A methionine lay at the heart of this binding site, a greasy side chain on a helix, with polar neighbors and a beta strand nearby. It belonged to the cytotoxic translational repressor of a toxin-antitoxin stability system from Nostocales, and the binder facing it was an antibody Fv. Every structure and outcome here was computed, so all statements about binding are predictions rather than measurements.

The target, possibly one domain of the full protein: MSYQVQVLSTAVQQIERLNSQVQQQVMKKLEDLASNPIPEGARNLAVGENLYLVVINEYRIVYHIQEQDLLITVTKVAHSQDY

The starting antibody: VH: EVQLVESGGGLIQPGGSLRLSCSASEFSISIHLMTWVRQAPGKGLEWVSIIDNSGDIDYADSVKGRFSISRDDSRNTLYLQMNSLRAEDTAVYYCARQHLWSRVVFNDDDDDIWGQGTMVTVSS VL: QSALTQPPSASGSPGQSVTISCTGTRSEDIADNYVSWYQQHPGKAPKLIISEDGNPPSGVPARFSGSKSGNRASLTVSGLQTEDEADYYCSSYAEPLFETVFGTGTKVTVL

A model of the two together, with the target as the first chain:
């Protein structure tokens, strides 16, 4: 069962500021989330709100899962120290 | 402003090679779905090639094996290498960031961005 | 390979409505695919006028609308204006094929 991953405008801008190698790692992770929304190592940031975090290098991707709509919404991509 | 500018078109003999460039301003091509579309004089639009937002590549059957799409992230530039050119490749070539549905969607690209096109003429 | 067929021309007077059809060769060519519409004025690049959800994108007049039923898509221009005189192309796309197919094109004339 596959989700669609929507990246909100703020998160798009955050991704576009990353160097291209990190950008590609982020894009691969987002594509993987479409097939596996809660991968090993994902952290639930707010119980009952379906808000999750995954880590790539020193960057964190924050996203929301709407299971009924098969939708993942990426709200933030930030350096771990900025989090 | 967000824009795309094509260059590298010109007159070439059949069997020749040409490389088209497409420079992007104010957005990163490395994470966006990018296409090449061509239009022969007086004819309709024909899709040529795509590189999607995860880096996967495809080509129209008419150009497969002869054309190669690539990008240089450090220059924010998309390329189309055209080899073994034929008269039927004569067209205006557009690069575009098309709004196409995919598994990963960006909310700030609900509109297409197209360049003005560059003319390629293949004639002996 | 697969083609999307459009009427070669359509016309209307200012204020009228014009509808352009886009029909696939096989019954599933439209029904199972995303369909968009492009407007092209002479000497200019194509412009997206109807996105895959049947609505005009930001900055495109609301008088443009799209619909899809079965193997047929339609573009309707209501309240036709002189600047709507242009060529119009439908386009379809299906994952995972990545191949985009354009229609044969329709020249709209405003009388």
């Amino acid at each position: 069962m596959s989700y669609q991953v929507q990246v909100l405008s703020t998160a798009v801008q955050q991704i576009e500021r990353l160097n291209s190698q990190v950008q590609q790692q982020v894009m691969k992770k987002l594509e993987d989330l479409a097939s596996n929304p809660i991968p090993e190592g994902a952290r639930n940031l707010a119980v009952g709100e379906n808000l999750y975090l995954v880590v790539i290098n020193e960057y964190r991707i924050v996203y929301h899962i709407q299971e009924q709509d098969l939708l993942i919404t990426v709200t933030k991509v930030a350096h771990s120290q900025d989090y | 402003e967000v824009q795309l500018v094509e260059s590298g078109g010109g007159l070439i003999q059949p069997g020749g090679s040409l490389r088209l460039s497409c420079s992007a301003s104010e957005f990163s091509i490395s994470i966006h779905l990018m296409t090449w579309v061509r239009q022969a004089p007086g004819k309709g639009l024909e899709w040529v090639s795509i590189i999607d937002n995860s880096g996967d590549i495809d080509y129209a059957d008419s150009v497969k094996g002869r054309f190669s799409i690539s990008r240089d992230d450090s220059r924010n530039t998309l390329y189309l290498q055209m080899n073994s050119l034929r008269a039927e490749d004569t067209a205006v070539y557009y690069c575009a960031r098309q709004h196409l549905w995919s598994r990963v969607v960006f909310n700030d690209d609900d509109d297409d961005i197209w360049g003005q096109g560059t003319m390629v003429t293949v004639s002996s | 390979q697969s083609a999307l067929t459009q009427p070669p021309s359509a016309s209307g007077s200012p204020g009228q409505s014009v509808t352009i059809s886009c029909t696939g060769t096989r019954s599933e060519d439209i029904a199972d695919n995303y369909v968009s519409w492009y407007q092209q004025h002479p000497g200019k690049a194509p412009k997206l006028i109807i996105s895959e959800d049947g609505n005009p994108p930001s900055g495109v007049p609301a008088r443009f609308s799209g619909s899809k039923s079965g193997n047929r898509a339609s573009l309707t221009v209501s309240g036709l204006q002189t600047e709507d005189e242009a060529d119009y192309y439908c386009s379809s796309y299906a994952e995972p094929l990545f191949e985009t197919v354009f229609g044969t094109g329709t020249k709209v004339t405003v009388l």

H: and L: mark the antibody's heavy and light chains, each numbered sequentially, and residues without a prefix are the target's.

At the start, CDR-H3 ran alongside the target's strand, with H:R103, H:V105 and H:N107 hydrogen bonding to V5 and V7, backbone to backbone. That methionine, M27, was surrounded by H:I31, H:N53, H:V104 and H:F106. Nearby, H:S30 hydrogen bonded to Q23 and Q24, and H:S54 to E31. Each mutant was built on the best design so far, the incumbent, and compared with it.

The first mutant, H:D56N in CDR-H2, was predicted to be favorable against the target. The aspartate had made no lasting contact, and the asparagine only grazed E31. Swapping a carboxylate for an amide removes a negative charge at almost constant size, which plausibly eased repulsion from that glutamate. Contacts also appeared farther away, between H:I31 and E16, H:V105 and Q6, and H:D108 and S9. This mutant became the incumbent.

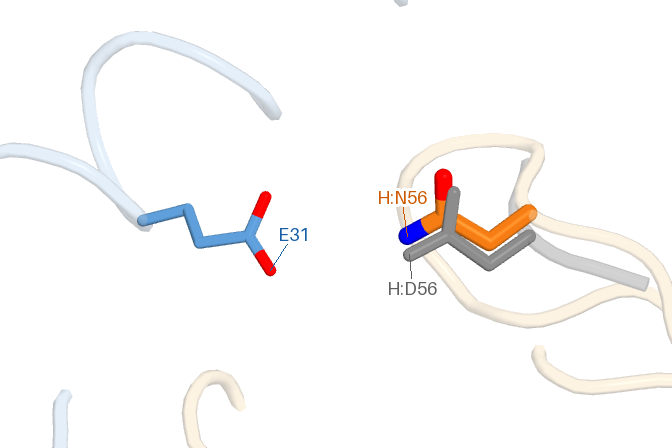
H:D56N near E31, with the old side chain in gray, the new one in orange and the target in blue. In every panel, a dashed line is a polar contact in that particular model; the description keeps to bonds found in a majority of the models.

Here's what H:I31L did to this binder: it lowered predicted affinity. The CDR-H1 isoleucine had nestled against I15, E16, Q23 and M27, while leucine reached only I15 and E16. H:S28 traded its backbone hydrogen bond to E16 for a simple touch, and the new contacts with Q6 and S9 disappeared. Leucine is just as large but branches one carbon farther out, so shape seemed to matter here. Isoleucine stayed.

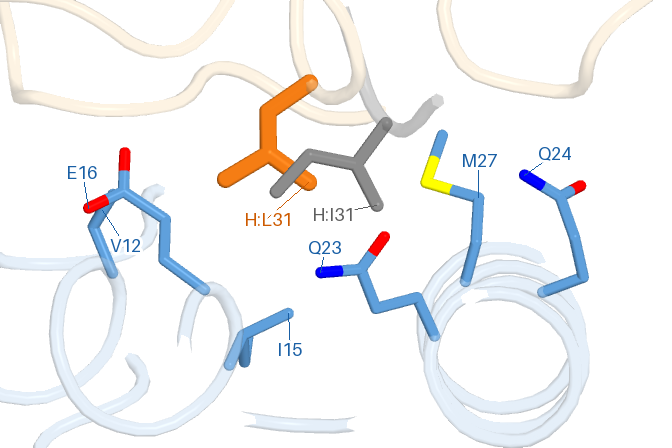
H:I31L among V12, I15, E16, Q23, Q24 and M27.

H:H32S, next door, was flagged as a possible affinity loss. The histidine had hydrogen bonded to E16, whereas serine had no steady partner, and the Q6 and S9 contacts again fell away. Serine can donate a hydrogen bond too, but it was probably too short to reach the glutamate. The change was dropped.

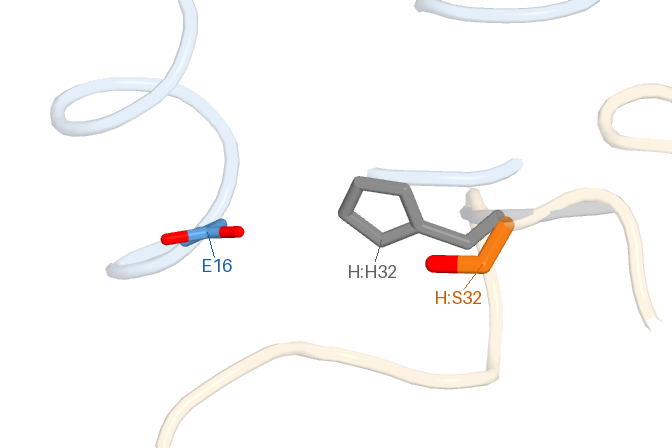
H:H32S beside E16.

Back in CDR-H2, H:S54R came out unfavorable in the prediction. Serine had offered E31 a hydrogen bond, and arginine lay against the same residue and formed a salt bridge. That looks like an upgrade, and the contacts alone did not explain the loss. One possibility is that the ion pair could not repay the cost of ordering a long, flexible side chain and stripping away its water. The incumbent held.

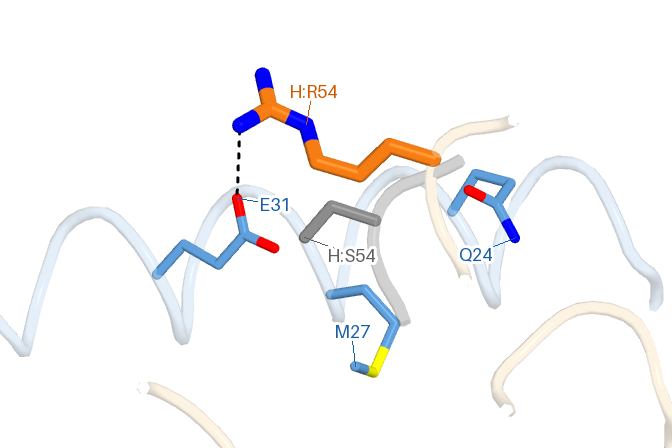
H:S54R with Q24, M27 and E31.

What H:I31Y did was cut predicted affinity sharply. The mutant could not be placed on the target with confidence, so there were no new contacts to read. A rigid phenol ring was probably too much for the space that isoleucine filled among I15, E16, Q23 and M27. Taken with the leucine result, this suggested a closely fitted spot, and isoleucine remained.

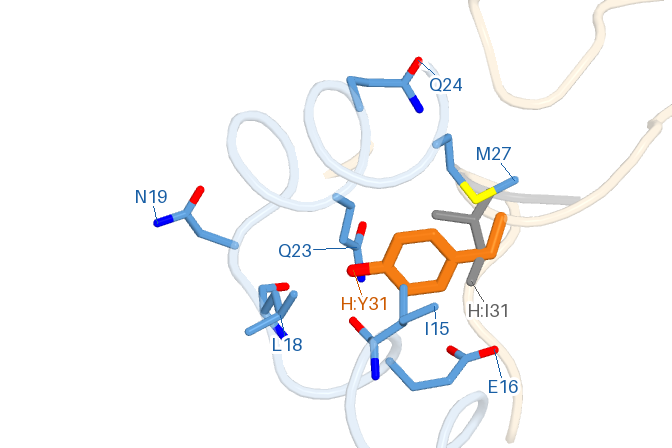
H:I31Y laid onto the earlier design's pose, with I15, E16, Q23 and M27 among the surrounding residues.

In CDR-H3, H:R103W drew a flag for a large possible loss of affinity. The arginine had hydrogen bonded to S2, paired its backbone with V5 and leaned on A34. With tryptophan, no reliable complex emerged. A broad ring could in principle keep the backbone pairing, but it lacks arginine's charge and flexibility, and either might have mattered. The change was discarded.

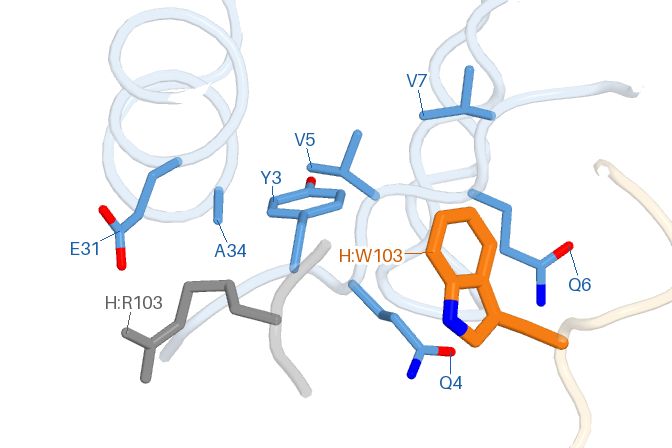
H:R103W overlaid on the earlier pose, near the Y3 to V7 stretch, E31 and A34.

H:I31 and its neighbors stayed as they were in H:R103I, which was predicted to be strongly unfavorable. It too gave no trustworthy binding arrangement in place of arginine's contacts with S2, V5 and A34. Isoleucine is much smaller than tryptophan and usually comfortable in strands, so excess bulk was unlikely to be the whole story. The position seemed to need something long and polar, and arginine was retained.

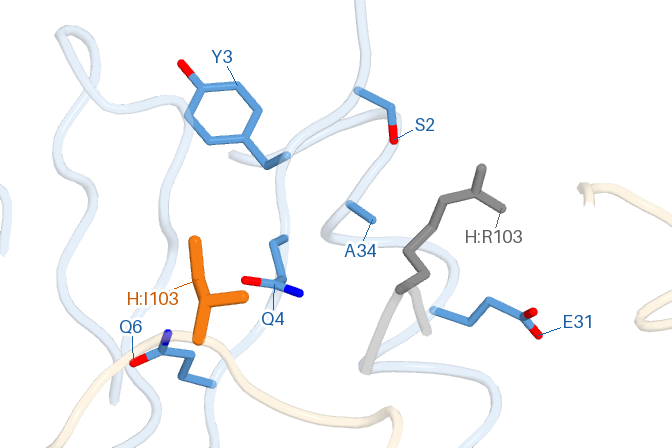
H:R103I overlaid on the earlier pose, with S2, Y3, Q4, Q6, E31 and A34.

Farther along the loop, H:N107W lowered the binder's expected affinity. Asparagine had paired its backbone with V7 and rested against L8. Tryptophan preserved both interactions and added a contact with Q6, so the contacts offered no explanation for the decline. Touching more of the target was not enough, and the change was left behind.

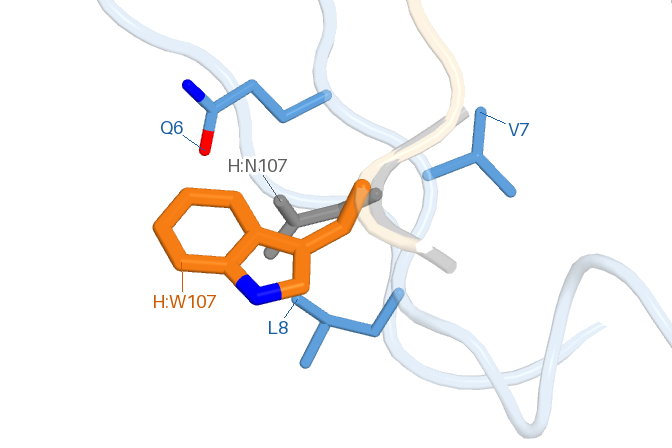
H:N107W alongside Q6, V7 and L8.

The flag on H:V105H was a possible affinity gain. Valine had touched Q4 and Q6 while its backbone bonded to V5 and V7. Histidine kept the backbone bonds but gave up those side-chain contacts. Elsewhere, H:W101 gained a hydrogen bond to Q4, and H:V104 slipped off M27. A polar ring may have suited the glutamine-lined face of the strand better, or the benefit may have come from the loop resettling. The new incumbent carried both H:D56N and H:V105H.

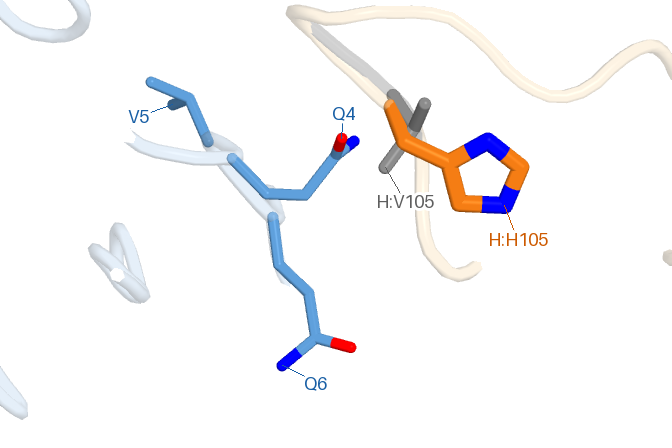
H:V105H across from Q4, V5 and Q6.

H:N56D, which undid the earlier change, was computed to be highly unfavorable. The asparagine had no persistent contact in this incumbent, yet restoring aspartate left the complex without a dependable placement. The direction agreed with the idea that negative charge was unwelcome near E31. The severity was harder to explain, since the starting design had docked with this same aspartate, and it may have depended on the presence of H:H105. Asparagine stayed.

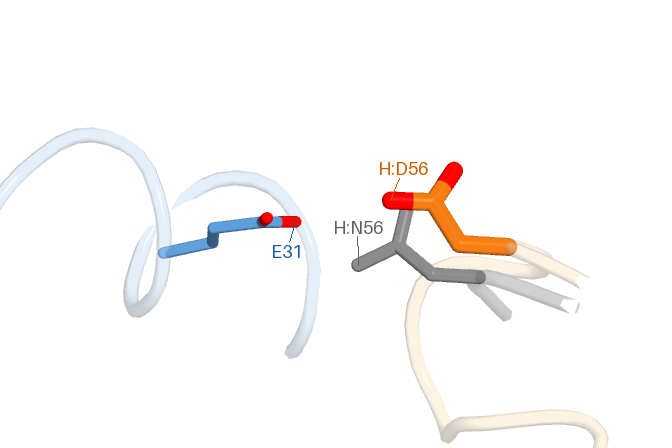
H:N56D overlaid on the earlier pose, near E31.

Here's what L:E95R did in CDR-L3: it lowered predicted affinity steeply. The glutamate had merely brushed Q4, and with arginine the binder's position became uncertain. So faint a contact did not account for so large an effect. Reversing the charge might have disturbed the antibody's own loops, though that remained a guess. Glutamate was kept.

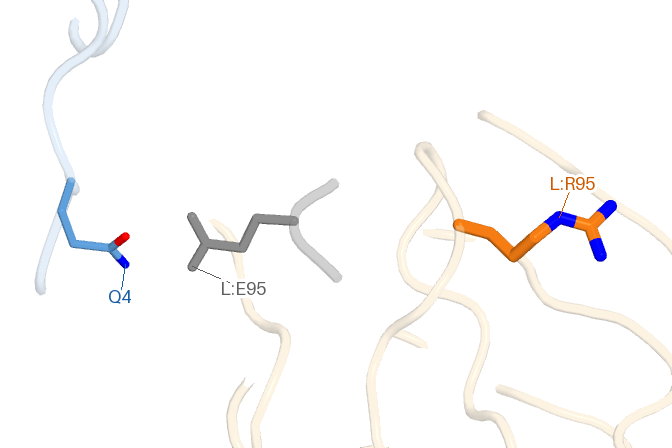
L:E95R overlaid on the earlier pose, near Q4.

H:S102T was flagged for a major possible drop in affinity. Serine had contributed a backbone hydrogen bond to Q4, and the threonine mutant yielded no credible docking. Threonine keeps the hydroxyl and adds only a methyl group, but that branch restricts the backbone. It may have upset the shape of CDR-H3 just ahead of the stretch that paired with the target. The incumbent stood.

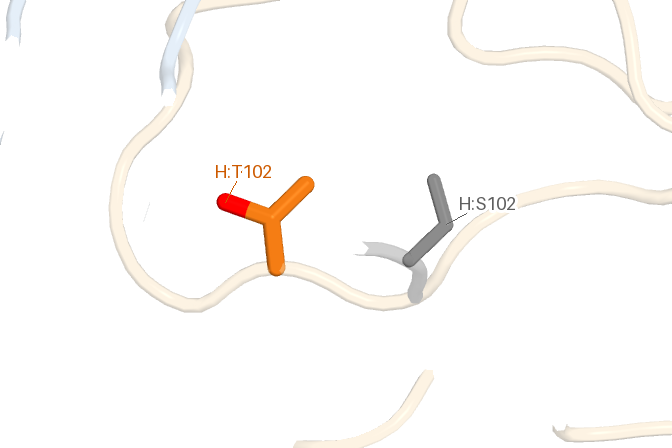
H:S102T overlaid on the earlier pose, with no target residue close enough to draw.

For H:R103F, the forecast against the target was very unfavorable. In this incumbent, the arginine made backbone hydrogen bonds with Q4 and V5 and still lay against A34. Phenylalanine, like tryptophan and isoleucine, left no convincing complex. Hydrophobic replacements of different sizes and shapes had now fared alike, pointing to arginine's charge, polarity or flexible reach without separating them. Arginine stayed again.

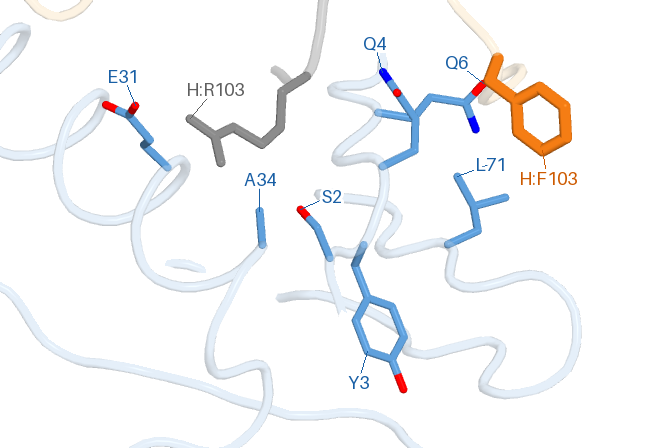
H:R103F overlaid on the earlier pose, with S2, Y3, Q4, Q6, E31, A34 and L71.

H:S54G reduced the binder's modelled affinity. The serine was only in light contact with E31 by this stage, and glycine lost even that, although H:H105 picked up a contact with Q6. Glycine removes the hydroxyl and loosens the backbone, and either could have been costly. Since arginine had also done worse, a small polar side chain seemed the best match, and serine was kept.

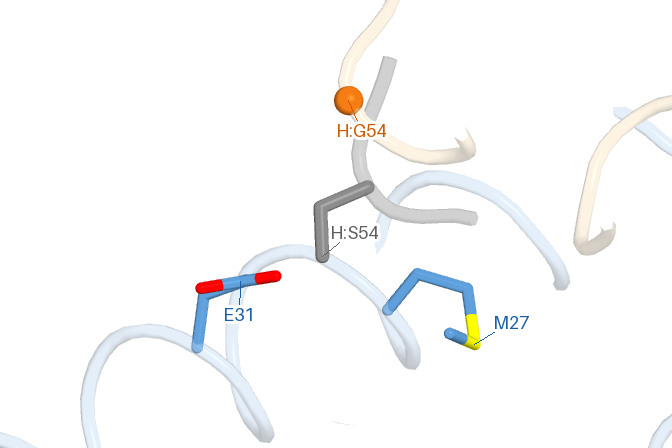
H:S54G near M27 and E31.

L:F98L, in CDR-L3, earned a flag for a possible affinity gain. Neither phenylalanine nor leucine made sustained contact with the target, so the interface did not explain the result. The smaller hydrophobic side chain may have helped indirectly, by altering how the antibody's loops sat together. This mutant became the incumbent.

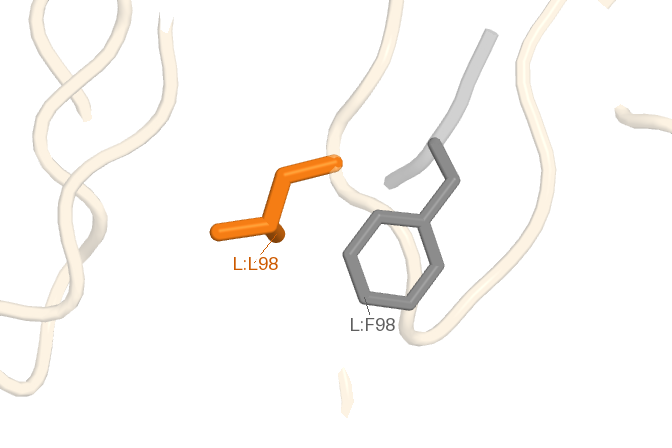
L:F98L, with no target residue near enough to be shown.

That design, combining H:D56N, H:V105H and L:F98L, was the best overall. Its predicted binding was far better than the starting antibody's, although confidence in the modelled interface was only moderate.

Its sequence: VH: EVQLVESGGGLIQPGGSLRLSCSASEFSISIHLMTWVRQAPGKGLEWVSIIDNSGNIDYADSVKGRFSISRDDSRNTLYLQMNSLRAEDTAVYYCARQHLWSRVHFNDDDDDIWGQGTMVTVSS VL: QSALTQPPSASGSPGQSVTISCTGTRSEDIADNYVSWYQQHPGKAPKLIISEDGNPPSGVPARFSGSKSGNRASLTVSGLQTEDEADYYCSSYAEPLLETVFGTGTKVTVL

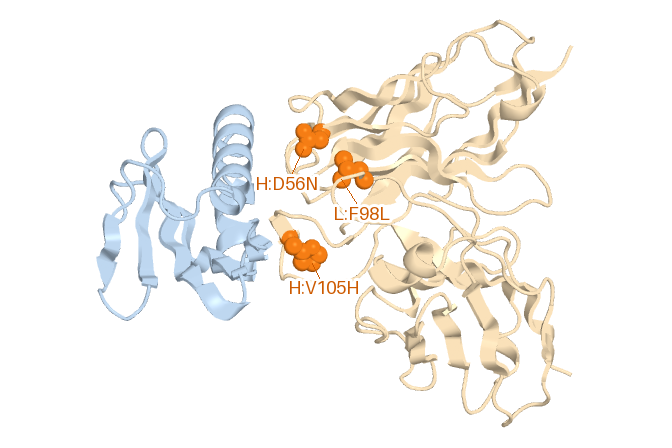
The whole final complex, with the target in pale blue, the binder in pale orange and the changed side chains as orange spheres.

So what did this target want? The predictions favored a CDR-H3 that paired its backbone with the Q4 to V7 strand, using serine at H:102, arginine at H:103, histidine at H:105 and asparagine at H:107. In the final model, H:H105 also touched Q6. Around M27, they favored hydrophobic cover with a precise fit, with isoleucine preferred at H:31. H:V104 and H:F106 also lay against the methionine in the final design, though neither was varied.

At the polar rim, the predictions favored histidine at H:32 to reach E16, a small serine at H:54 for E31, and a neutral amide at H:56. H:S28 and H:S30 added hydrogen bonds around E16, Q23 and Q24, but went untested. The light chain mattered despite its scant contact, with glutamate preferred at L:95 and leucine at L:98.

The things to avoid, by the same predictions, were an acid at H:56, hydrophobic substitutes for H:R103, a ring or shifted branch at H:31, an added branch at H:102 and a charge reversal at L:95. Larger side chains that added contacts at H:54 and H:107 also lowered expected affinity.